Engineer: The target is a Panacea domain-containing protein from Megamonas funiformis.

Target sequence: MKYSALDIVHYIITYSCEMNMRITNLRLQKLLYFIQQEYLKDYGKPLFFDDICAWKYGPVVPNVYYIYSGYGGLPILNKYESNLPNEIKKIY

Starting antibody Fv, numbered sequentially along each chain: VH: EVQLVESGGGLVQPGGSLRLSCAASGFTISNAIMHWVRQAPGKGLEWVAYIMVDADYTSYADSVKGRFTISADTSKNTAYLQMNSLRAEDTAVYYCARLEFPLTPNTGPYLAYWGQGTLVTVSS VL: DIQMTQSPSSLSASVGDRVTITCRASQSIYNYLAWYQQKPGKAPKLLIYSASTLQSGVPSRFSGSRSGTDFTLTISSLQPEDFATYYCQQLYNSASSTFGQGTKVEIK

Structure prediction before any mutation:
């Protein structure tokens, strides 16, 4: 199964909000980078197919940044229905 | 009041160039995501490009990659579309639009604010 | 690329009719879909965002719904000012913010 970065993000944001762990757009980007690198190390293939770009302030998945740009530096407060398998969820 | 006013359209020969402007008022484009959308006569809407101004990040439709460049000048509160190597199929009304992001849960972005468009005709 | 297949391409209806327009996405786009109305010579106007949320100032006779990758715009009782062309747009993948081909609604 191929995942988009947004599939992973929907889970991360929902879990973070349920655990009262505030997450901002830029922190989300750093976490996406970390998760992808750990998955590559463990499985030899990427978790999500989106490219990670090098921006001035660090690694960014442009489509994820785009979707949450309206928050600016504020915590993202949202809840999504996640369709990720349990083995993928434990990476976070 | 948010307003977007396009300008710079006109008649140009194939292979020529034009620069379109999108003058914004009622908001500051420095934090905005600006889009260009075009519509050929009698045809549907076609997305062309966007710029995330604060990130200086751009994205283009395949049909215009390498020929068109979107940019912004925050001091003039204006977005631009530089169109080079124009072809007959680029003939269209060109709209600029601003992306809107609701902060309410379970929502996504949309294009709420549109200019009235500027006509580009590419003809020999 | 995400393909948006809009149907029908045109329809004729009478004032008071219920009108239904559909868009199908070639893959999941969640609720990242907007509906626009465009009258001749005018810029598009946003009607619905996030698949089903009515934009402020849009009459309540307009509604949107989602079932999986199928999206529907409904006009519950068509009015004379509603004859226009309607477009859907996916905003899930920002690199190809793809529109449907449009539906022209004509009054009989």
């Amino acid at each position: 199964m191929k995942y988009s970065a947004l599939d992973i993000v929907h889970y991360i944001i929902t879990y973070s909000c349920e655990m009262n762990m505030r997450i901002t757009n830029l922190r989300l980007q750093k976490l996406l980078y970390f998760i992808q690198q750990e998955y590559l190390k463990d499985y030899g293939k990427p978790l999500f197919f989106d490219d990670i770009c090098a921006w001035k302030y660090g690694p960014v998945v442009p489509n994820v940044y785009y979707i949450y740009s309206g928050y600016g530096g504020l915590p993202i407060l949202n809840k999504y229905e996640s369709n990720l398998p349990n083995e993928i969820k434990k990476i976070y | 009041e948010v307003q977007l006013v396009e300008s710079g359209g006109g008649l140009v020969q194939p292979g020529g160039s034009l620069r379109l402007s999108c003058a914004a008022s009622g908001f500051t484009i420095s934090n905005a995501i600006m889009h260009w959308v075009r519509q050929a006569p009698g045809k549907g809407l076609e997305w062309v490009a966007y710029i995330m101004v604060d990130a200086d990040y751009t994205s283009y439709a395949d049909s215009v990659k390498g020929r068109f460049t979107i940019s912004a000048d925050t001091s003039k509160n204006t977005a631009y579309l530089q169109m080079n190597s124009l072809r007959a199929e680029d003939t269209a009304v060109y709209y600029c639009a601003r992306l809107e992001f609701p902060l309410t849960p379970n929502t996504g972005p949309y294009l709420a604010y549109w200019g009235q468009g500027t006509l580009v005709t590419v003809s020999s | 690329d995400i393909q948006m297949t809009q149907s029908p391409s045109s329809l004729s209806a009478s004032v008071g009719d219920r009108v239904t327009i559909t868009c199908r996405a070639s893959q999941s786009i969640y609720n990242y879909l907007a509906w626009y109305q465009q009258k001749p010579g005018k810029a598009p106007k946003l009607l619905i965002y996030s698949a089903s949320t009515l934009q402020s100032g849009v009459p309540s006779r307009f509604s949107g719904s989602r079932s999986g990758t199928d999206f529907t715009l409904t006009i519950s009782s068509l009015q004379p000012e509603d004859f226009a062309t309607y477009y859907c747009q996916q905003l899930y993948n920002s690199a190809s913010s793809t529109f449907g081909q449009g539906t022209k609604v004509e009054i009989k």

Analyst: Every structure and every effect on binding here is computed by a predictive model, not measured.

Engineer: What happens with heavy phenylalanine 101 to tryptophan?

Analyst: It is predicted to be severely damaging. Heavy Phe101, in CDR-H3, lies against a target helix at Tyr66, Ile67, Ser69 and Gly70. With tryptophan the model cannot place the antibody reliably, so it is only an inference that the double ring is too bulky.

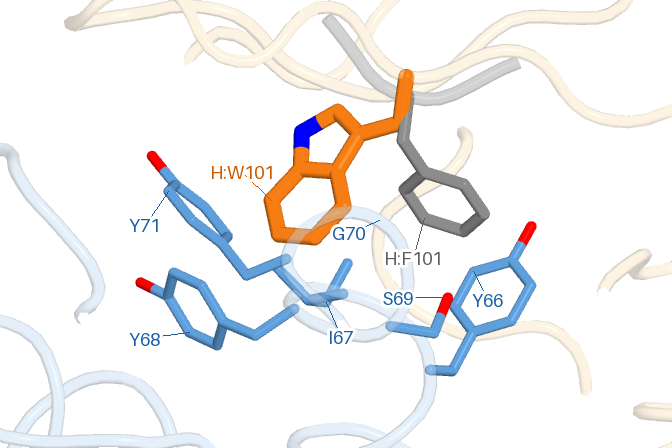
Heavy phenylalanine 101 to tryptophan beside target Tyr66 through Tyr71, with the old side chain gray, the new one orange and target residues blue. Throughout, dashed lines are the polar contacts of just the one model drawn; a bond that most other predictions lack is treated as absent in the text.

Engineer: And heavy leucine 103 to phenylalanine, in the same loop?

Analyst: That is predicted to be neutral. The ring covers target Gly70 and Tyr71, as leucine does, but this position's backbone hydrogen bond to Tyr71 goes, and heavy Phe101 loses target Ser69. The extra bulk seems to buy nothing.

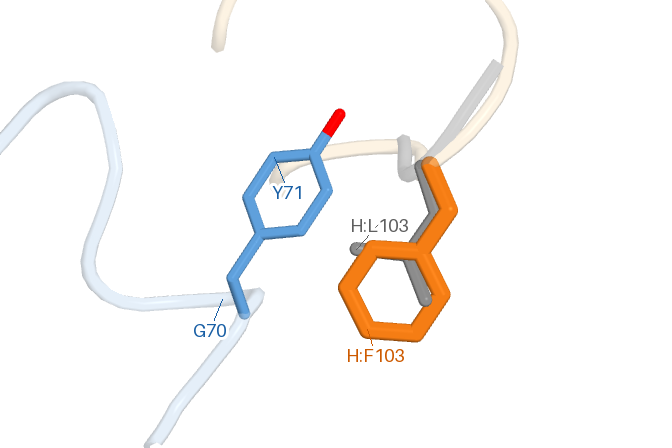
Heavy leucine 103 to phenylalanine, with target Gly70 and Tyr71.

Engineer: How does heavy phenylalanine 101 to asparagine fare?

Analyst: It comes out level in the prediction. The small amide gives up the ring's packing and hydrogen-bonds to the backbone of target Tyr66 and Ile67. Polar contact with the helix apparently makes up for the lost surface, but the starting design remains the running best.

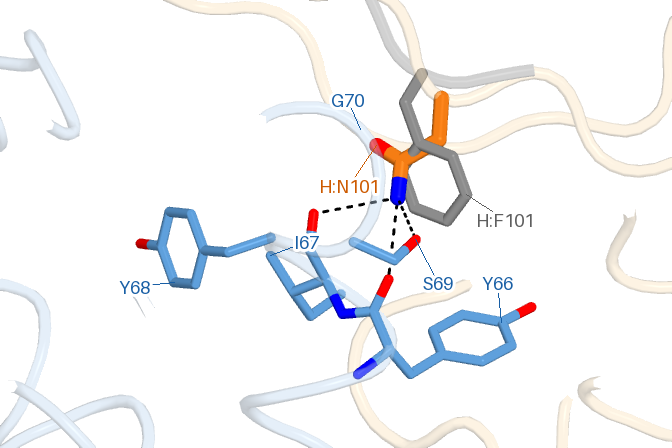
Heavy phenylalanine 101 to asparagine, with target Tyr66 through Gly70.

Engineer: What about heavy histidine 35 to tryptophan together with heavy proline 105 to tyrosine?

Analyst: The pair comes out far behind in the prediction. Heavy His35, in CDR-H1, both hydrogen-bonds to target Tyr66 and rests against it, while heavy Pro105, in CDR-H3, only grazes target Leu77 and Asn78. The variant has no dependable binding geometry. Crowding around Tyr66 is plausible, but the two swaps cannot be separated.

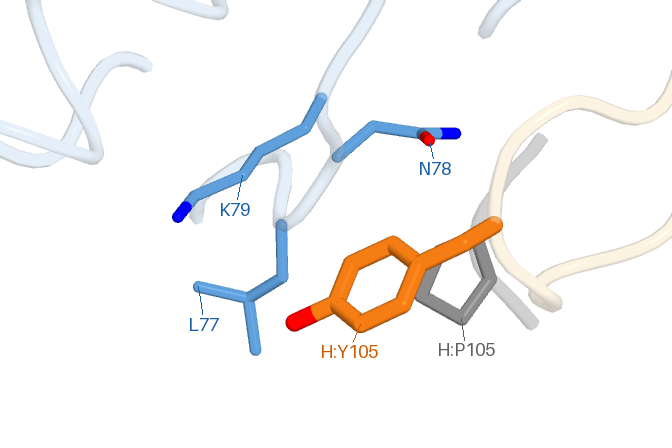
Heavy proline 105 to tyrosine, with target Leu77, Asn78 and Lys79.

Engineer: Suppose we take heavy phenylalanine 101 to glutamate.

Analyst: That is predicted to be deleterious. Glutamate hydrogen-bonds to target Ser69 and the Gly70 backbone and still touches Gly70, but the contacts with Tyr66 and Ile67 are gone. A negative charge may also sit poorly near the helix's backbone carbonyls, to which asparagine can donate hydrogen bonds.

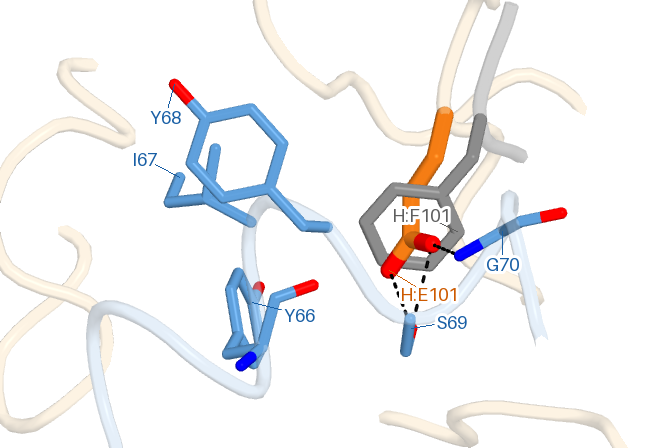
Heavy phenylalanine 101 to glutamate, with target Tyr66 through Gly70.

Engineer: And heavy isoleucine 33 to asparagine with heavy phenylalanine 101 to tyrosine?

Analyst: This variant falls behind in the prediction. Heavy Asn33, in CDR-H1, still meets target Tyr66 as isoleucine does, but heavy Tyr101 leaves Tyr66 and Ser69 to lie along Ile67, Tyr68, Gly70 and Tyr71. New contacts appear, including a backbone hydrogen bond from heavy Asn106 to target Lys79. However, heavy His35 loses its hydrogen bond to target Tyr66, and heavy Tyr57 loses target Pro62. Either swap could be responsible.

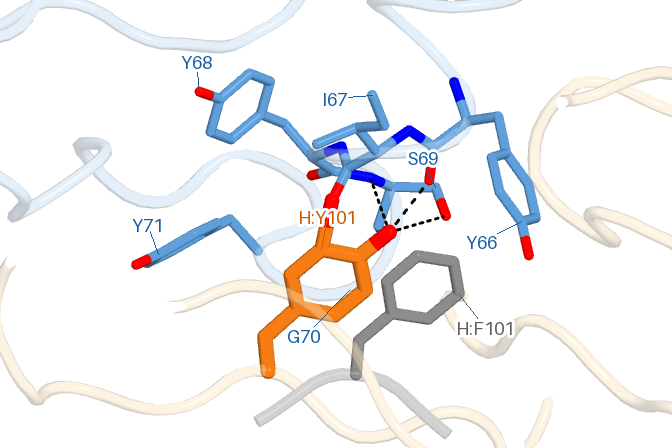
Heavy phenylalanine 101 to tyrosine, with target Tyr66 through Tyr71.

Engineer: What does heavy isoleucine 33 to serine do alone?

Analyst: It is predicted to be highly deleterious. Isoleucine supplies a branched, nonpolar surface for target Tyr66, and with serine the model finds no trustworthy arrangement of the complex. Presumably such a short side chain leaves that ring unsupported.

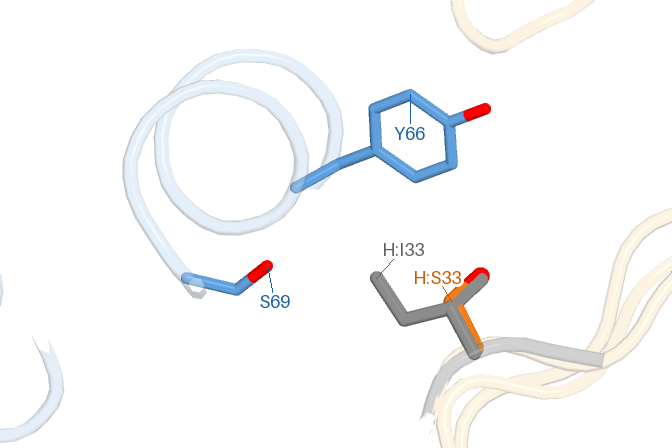
Heavy isoleucine 33 to serine, with the variant laid onto the earlier design's pose, beside target Tyr66 and Ser69.

Engineer: How about heavy phenylalanine 101 to histidine?

Analyst: That is predicted to be advantageous, and it becomes the running best. Histidine touches fewer residues than phenylalanine, but it both leans on target Ile67 and hydrogen-bonds to its backbone. Heavy Leu103 gives up its backbone bond to target Tyr71. Histidine may suit the site by combining a compact ring with a hydrogen-bond donor, whereas phenylalanine and asparagine each offer only one of those.

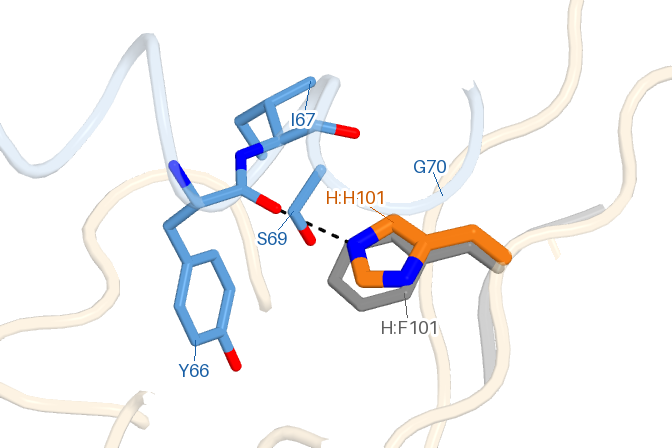
Heavy phenylalanine 101 to histidine, with target Tyr66, Ile67, Ser69 and Gly70.

Engineer: From there, what of heavy histidine 101 to phenylalanine plus light serine 96 to alanine?

Analyst: The combination comes out behind in the prediction. The restored ring sits on target Ser69 and Gly70, without either of histidine's contacts to Ile67, and light Tyr32 stops packing against target His10. Light position 96, in CDR-L3, has no lasting target contact as either residue. The result fits the earlier preference for histidine, though alanine may contribute.

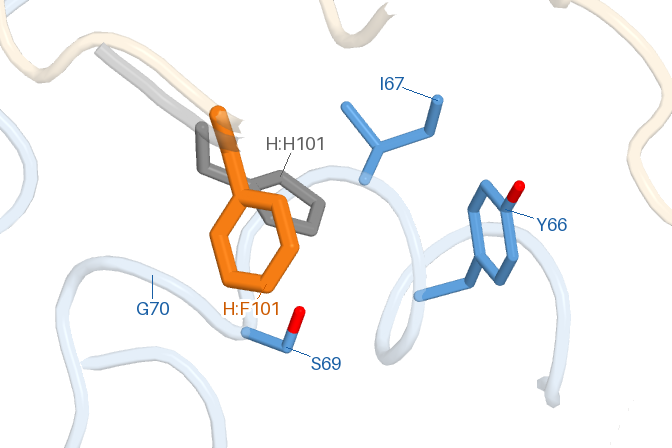
Heavy histidine 101 to phenylalanine, with target Tyr66, Ile67, Ser69 and Gly70.

Engineer: And heavy leucine 103 to serine?

Analyst: It is predicted to be tolerated, with no real change. Serine still reaches target Tyr71, although heavy His101 loses its hold on target Ile67. Since both a larger and a smaller residue are neutral here, side-chain size seems to matter little. The running best keeps leucine.

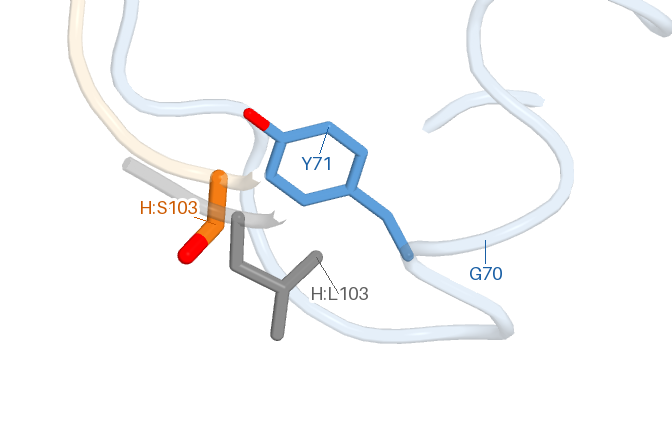
Heavy leucine 103 to serine, with target Gly70 and Tyr71.

Engineer: What about heavy histidine 35 to tryptophan with heavy leucine 99 to tryptophan?

Analyst: Together they are predicted to be very damaging. Heavy His35 and heavy Leu99, in CDR-H3, both line the space around target Tyr66, and the variant yields no credible docking. Two tryptophans probably overfill that pocket. Both variants with heavy Trp35 fare badly, though neither isolates it.

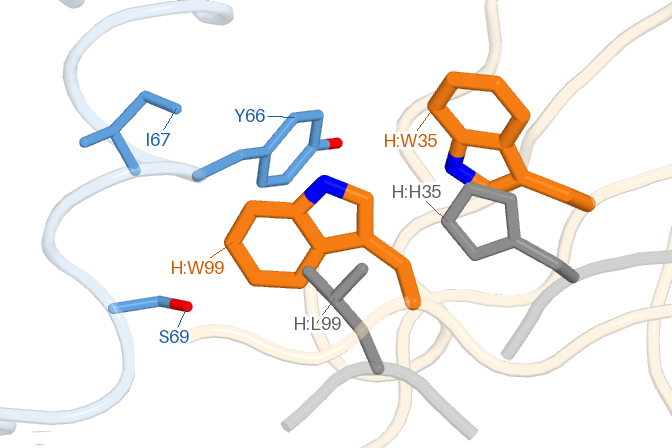
Heavy leucine 99 to tryptophan and heavy histidine 35 to tryptophan, with target Tyr66, Ile67 and Ser69.

Engineer: How do heavy isoleucine 33 to valine and heavy tyrosine 57 to lysine do?

Analyst: They land far behind in the prediction. The shorter valine only brushes target Tyr66 and Ser69. In CDR-H2, lysine keeps tyrosine's contact with target Trp55 but loses Pro62. Heavy Asp54 gains backbone hydrogen bonds to target Lys56 and Tyr57, yet light Tyr32 no longer rests on target His10, and light Tyr92 loses its bond to target Ser4. Thinner nonpolar packing may let the antibody shift, with the blame on either swap or both.

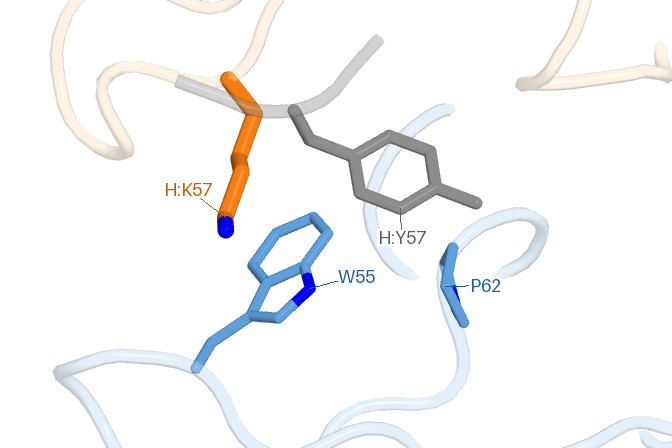
Heavy tyrosine 57 to lysine, with target Trp55 and Pro62.

Engineer: What does light leucine 91 to histidine give?

Analyst: It is predicted to be beneficial, making a new running best that also carries heavy His101. Leucine, in CDR-L3, hardly reaches target Tyr66 and Ile67, whereas histidine lies against Tyr66 and hydrogen-bonds to it. Heavy Met52 also picks up target Pro62, while heavy His101 loses its Ile67 contacts. The gain likely comes from giving Tyr66 a second polar ring as a partner, alongside heavy His35.

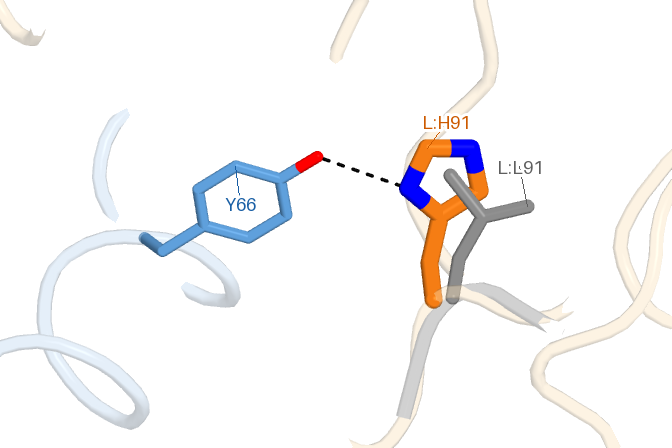
Light leucine 91 to histidine, with target Tyr66.

Engineer: And heavy leucine 103 to proline with heavy threonine 107 to glycine?

Analyst: This variant comes out ahead in the prediction, and both swaps join the running best. Proline keeps only a trace of leucine's contact with target Tyr71, and glycine drops threonine's faint touch on target Asn78. Their neighbors do the gaining: heavy Pro102 and Thr104 form backbone hydrogen bonds to target Tyr71, and heavy His101 settles against it. Hydrogen bonds from heavy His101 to target Ser69 and from heavy Asn106 to target Asn78 are lost. Proline restricts a backbone and glycine frees it, so the pair may reshape CDR-H3, but neither can be credited alone.

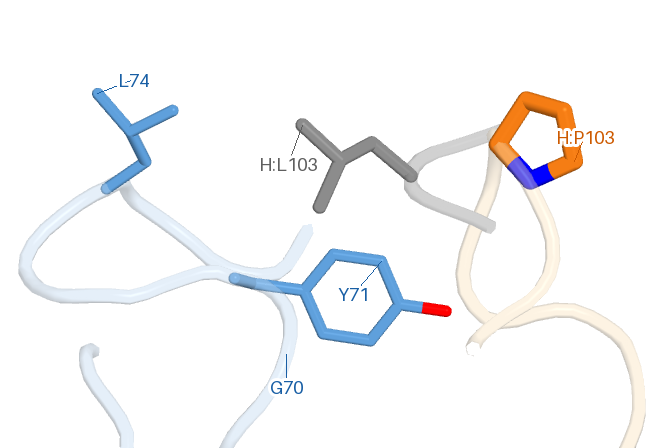
Heavy leucine 103 to proline, with target Gly70, Tyr71 and Leu74.

Engineer: What about heavy asparagine 106 to threonine?

Analyst: That is predicted to be neutral and is not kept. Asparagine now just skims target Asn78, and threonine does likewise with Asn78 and Tyr80, on a strand. Heavy Thr104 loses its backbone bond to target Tyr71 at no evident cost. This side chain seems peripheral.

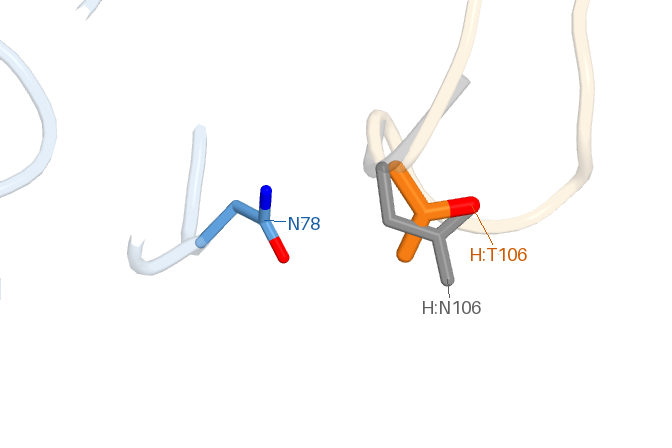
Heavy asparagine 106 to threonine, with target Asn78.

Engineer: And light tyrosine 92 to glycine?

Analyst: It comes out even in the prediction, so tyrosine stays. In CDR-L3, it hydrogen-bonds to target Ser4, covers Leu6 and makes a backbone bond to Asn63. Glycine keeps only the last, and light Tyr32 also loses target Leu6. But light Tyr30, in CDR-L1, takes over target Ser4 and Leu6 and bonds to the Asp7 backbone, which probably compensates.

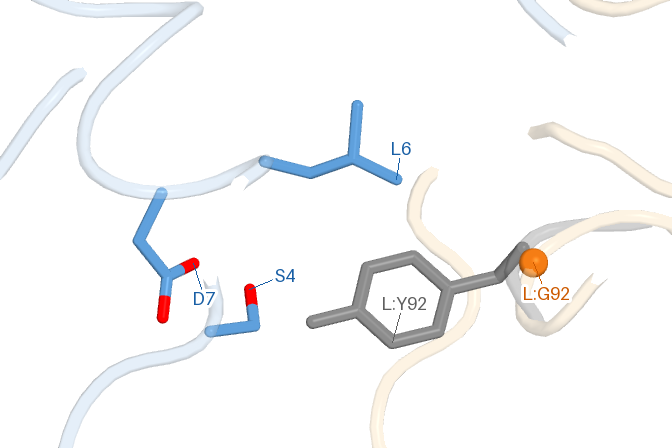
Light tyrosine 92 to glycine, with target Ser4, Leu6 and Asp7.

Engineer: Which design is best overall?

Analyst: The one carrying heavy His101, Pro103 and Gly107 with light His91. It comes out far ahead of the start in the prediction, with a confidently modelled interface.

Final sequence: VH: EVQLVESGGGLVQPGGSLRLSCAASGFTISNAIMHWVRQAPGKGLEWVAYIMVDADYTSYADSVKGRFTISADTSKNTAYLQMNSLRAEDTAVYYCARLEHPPTPNGGPYLAYWGQGTLVTVSS VL: DIQMTQSPSSLSASVGDRVTITCRASQSIYNYLAWYQQKPGKAPKLLIYSASTLQSGVPSRFSGSRSGTDFTLTISSLQPEDFATYYCQQHYNSASSTFGQGTKVEIK

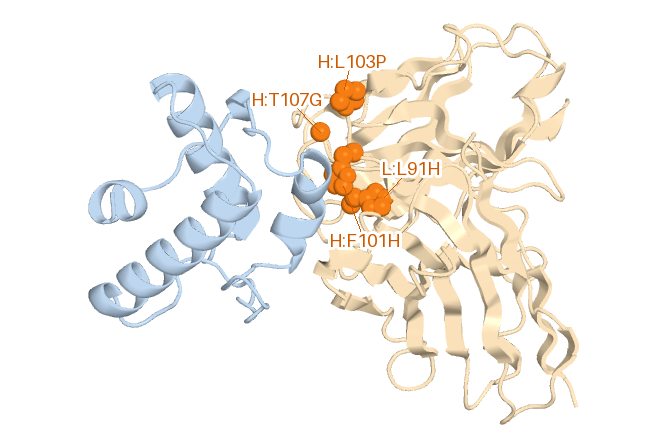
The whole final complex, with the target pale blue, the binder pale orange and the side chains that differ from the start as orange spheres.

Engineer: So what does this target want from a binder?

Analyst: The predictions favor a close-fitting pocket around target Tyr66. Heavy Ile33, Tyr50, Met52, Leu99 and Pro109 supply nonpolar walls, while heavy His35 and light His91 add hydrogen bonds. At heavy 101 they favor a compact ring that can donate a hydrogen bond to the helix backbone. Further along CDR-H3, a backbone shaped to meet target Tyr71 appears to matter more than side-chain size.

On the flanks, the favored design keeps heavy Met52 and Tyr57 on target Trp55 and Pro62, light Tyr30 and Tyr32 on the helix bearing target Asp7 and His10, and light Ser94 bonded to target Asn63. Heavy 106 and light 92 each tolerate the swap tried. The predictions argue against tryptophan or glutamate at heavy 101 and serine at heavy 33. Less certainly, because those swaps come in pairs, they also disfavor other small residues at heavy 33, lysine at heavy 57 and tryptophan at heavy 35 or 99.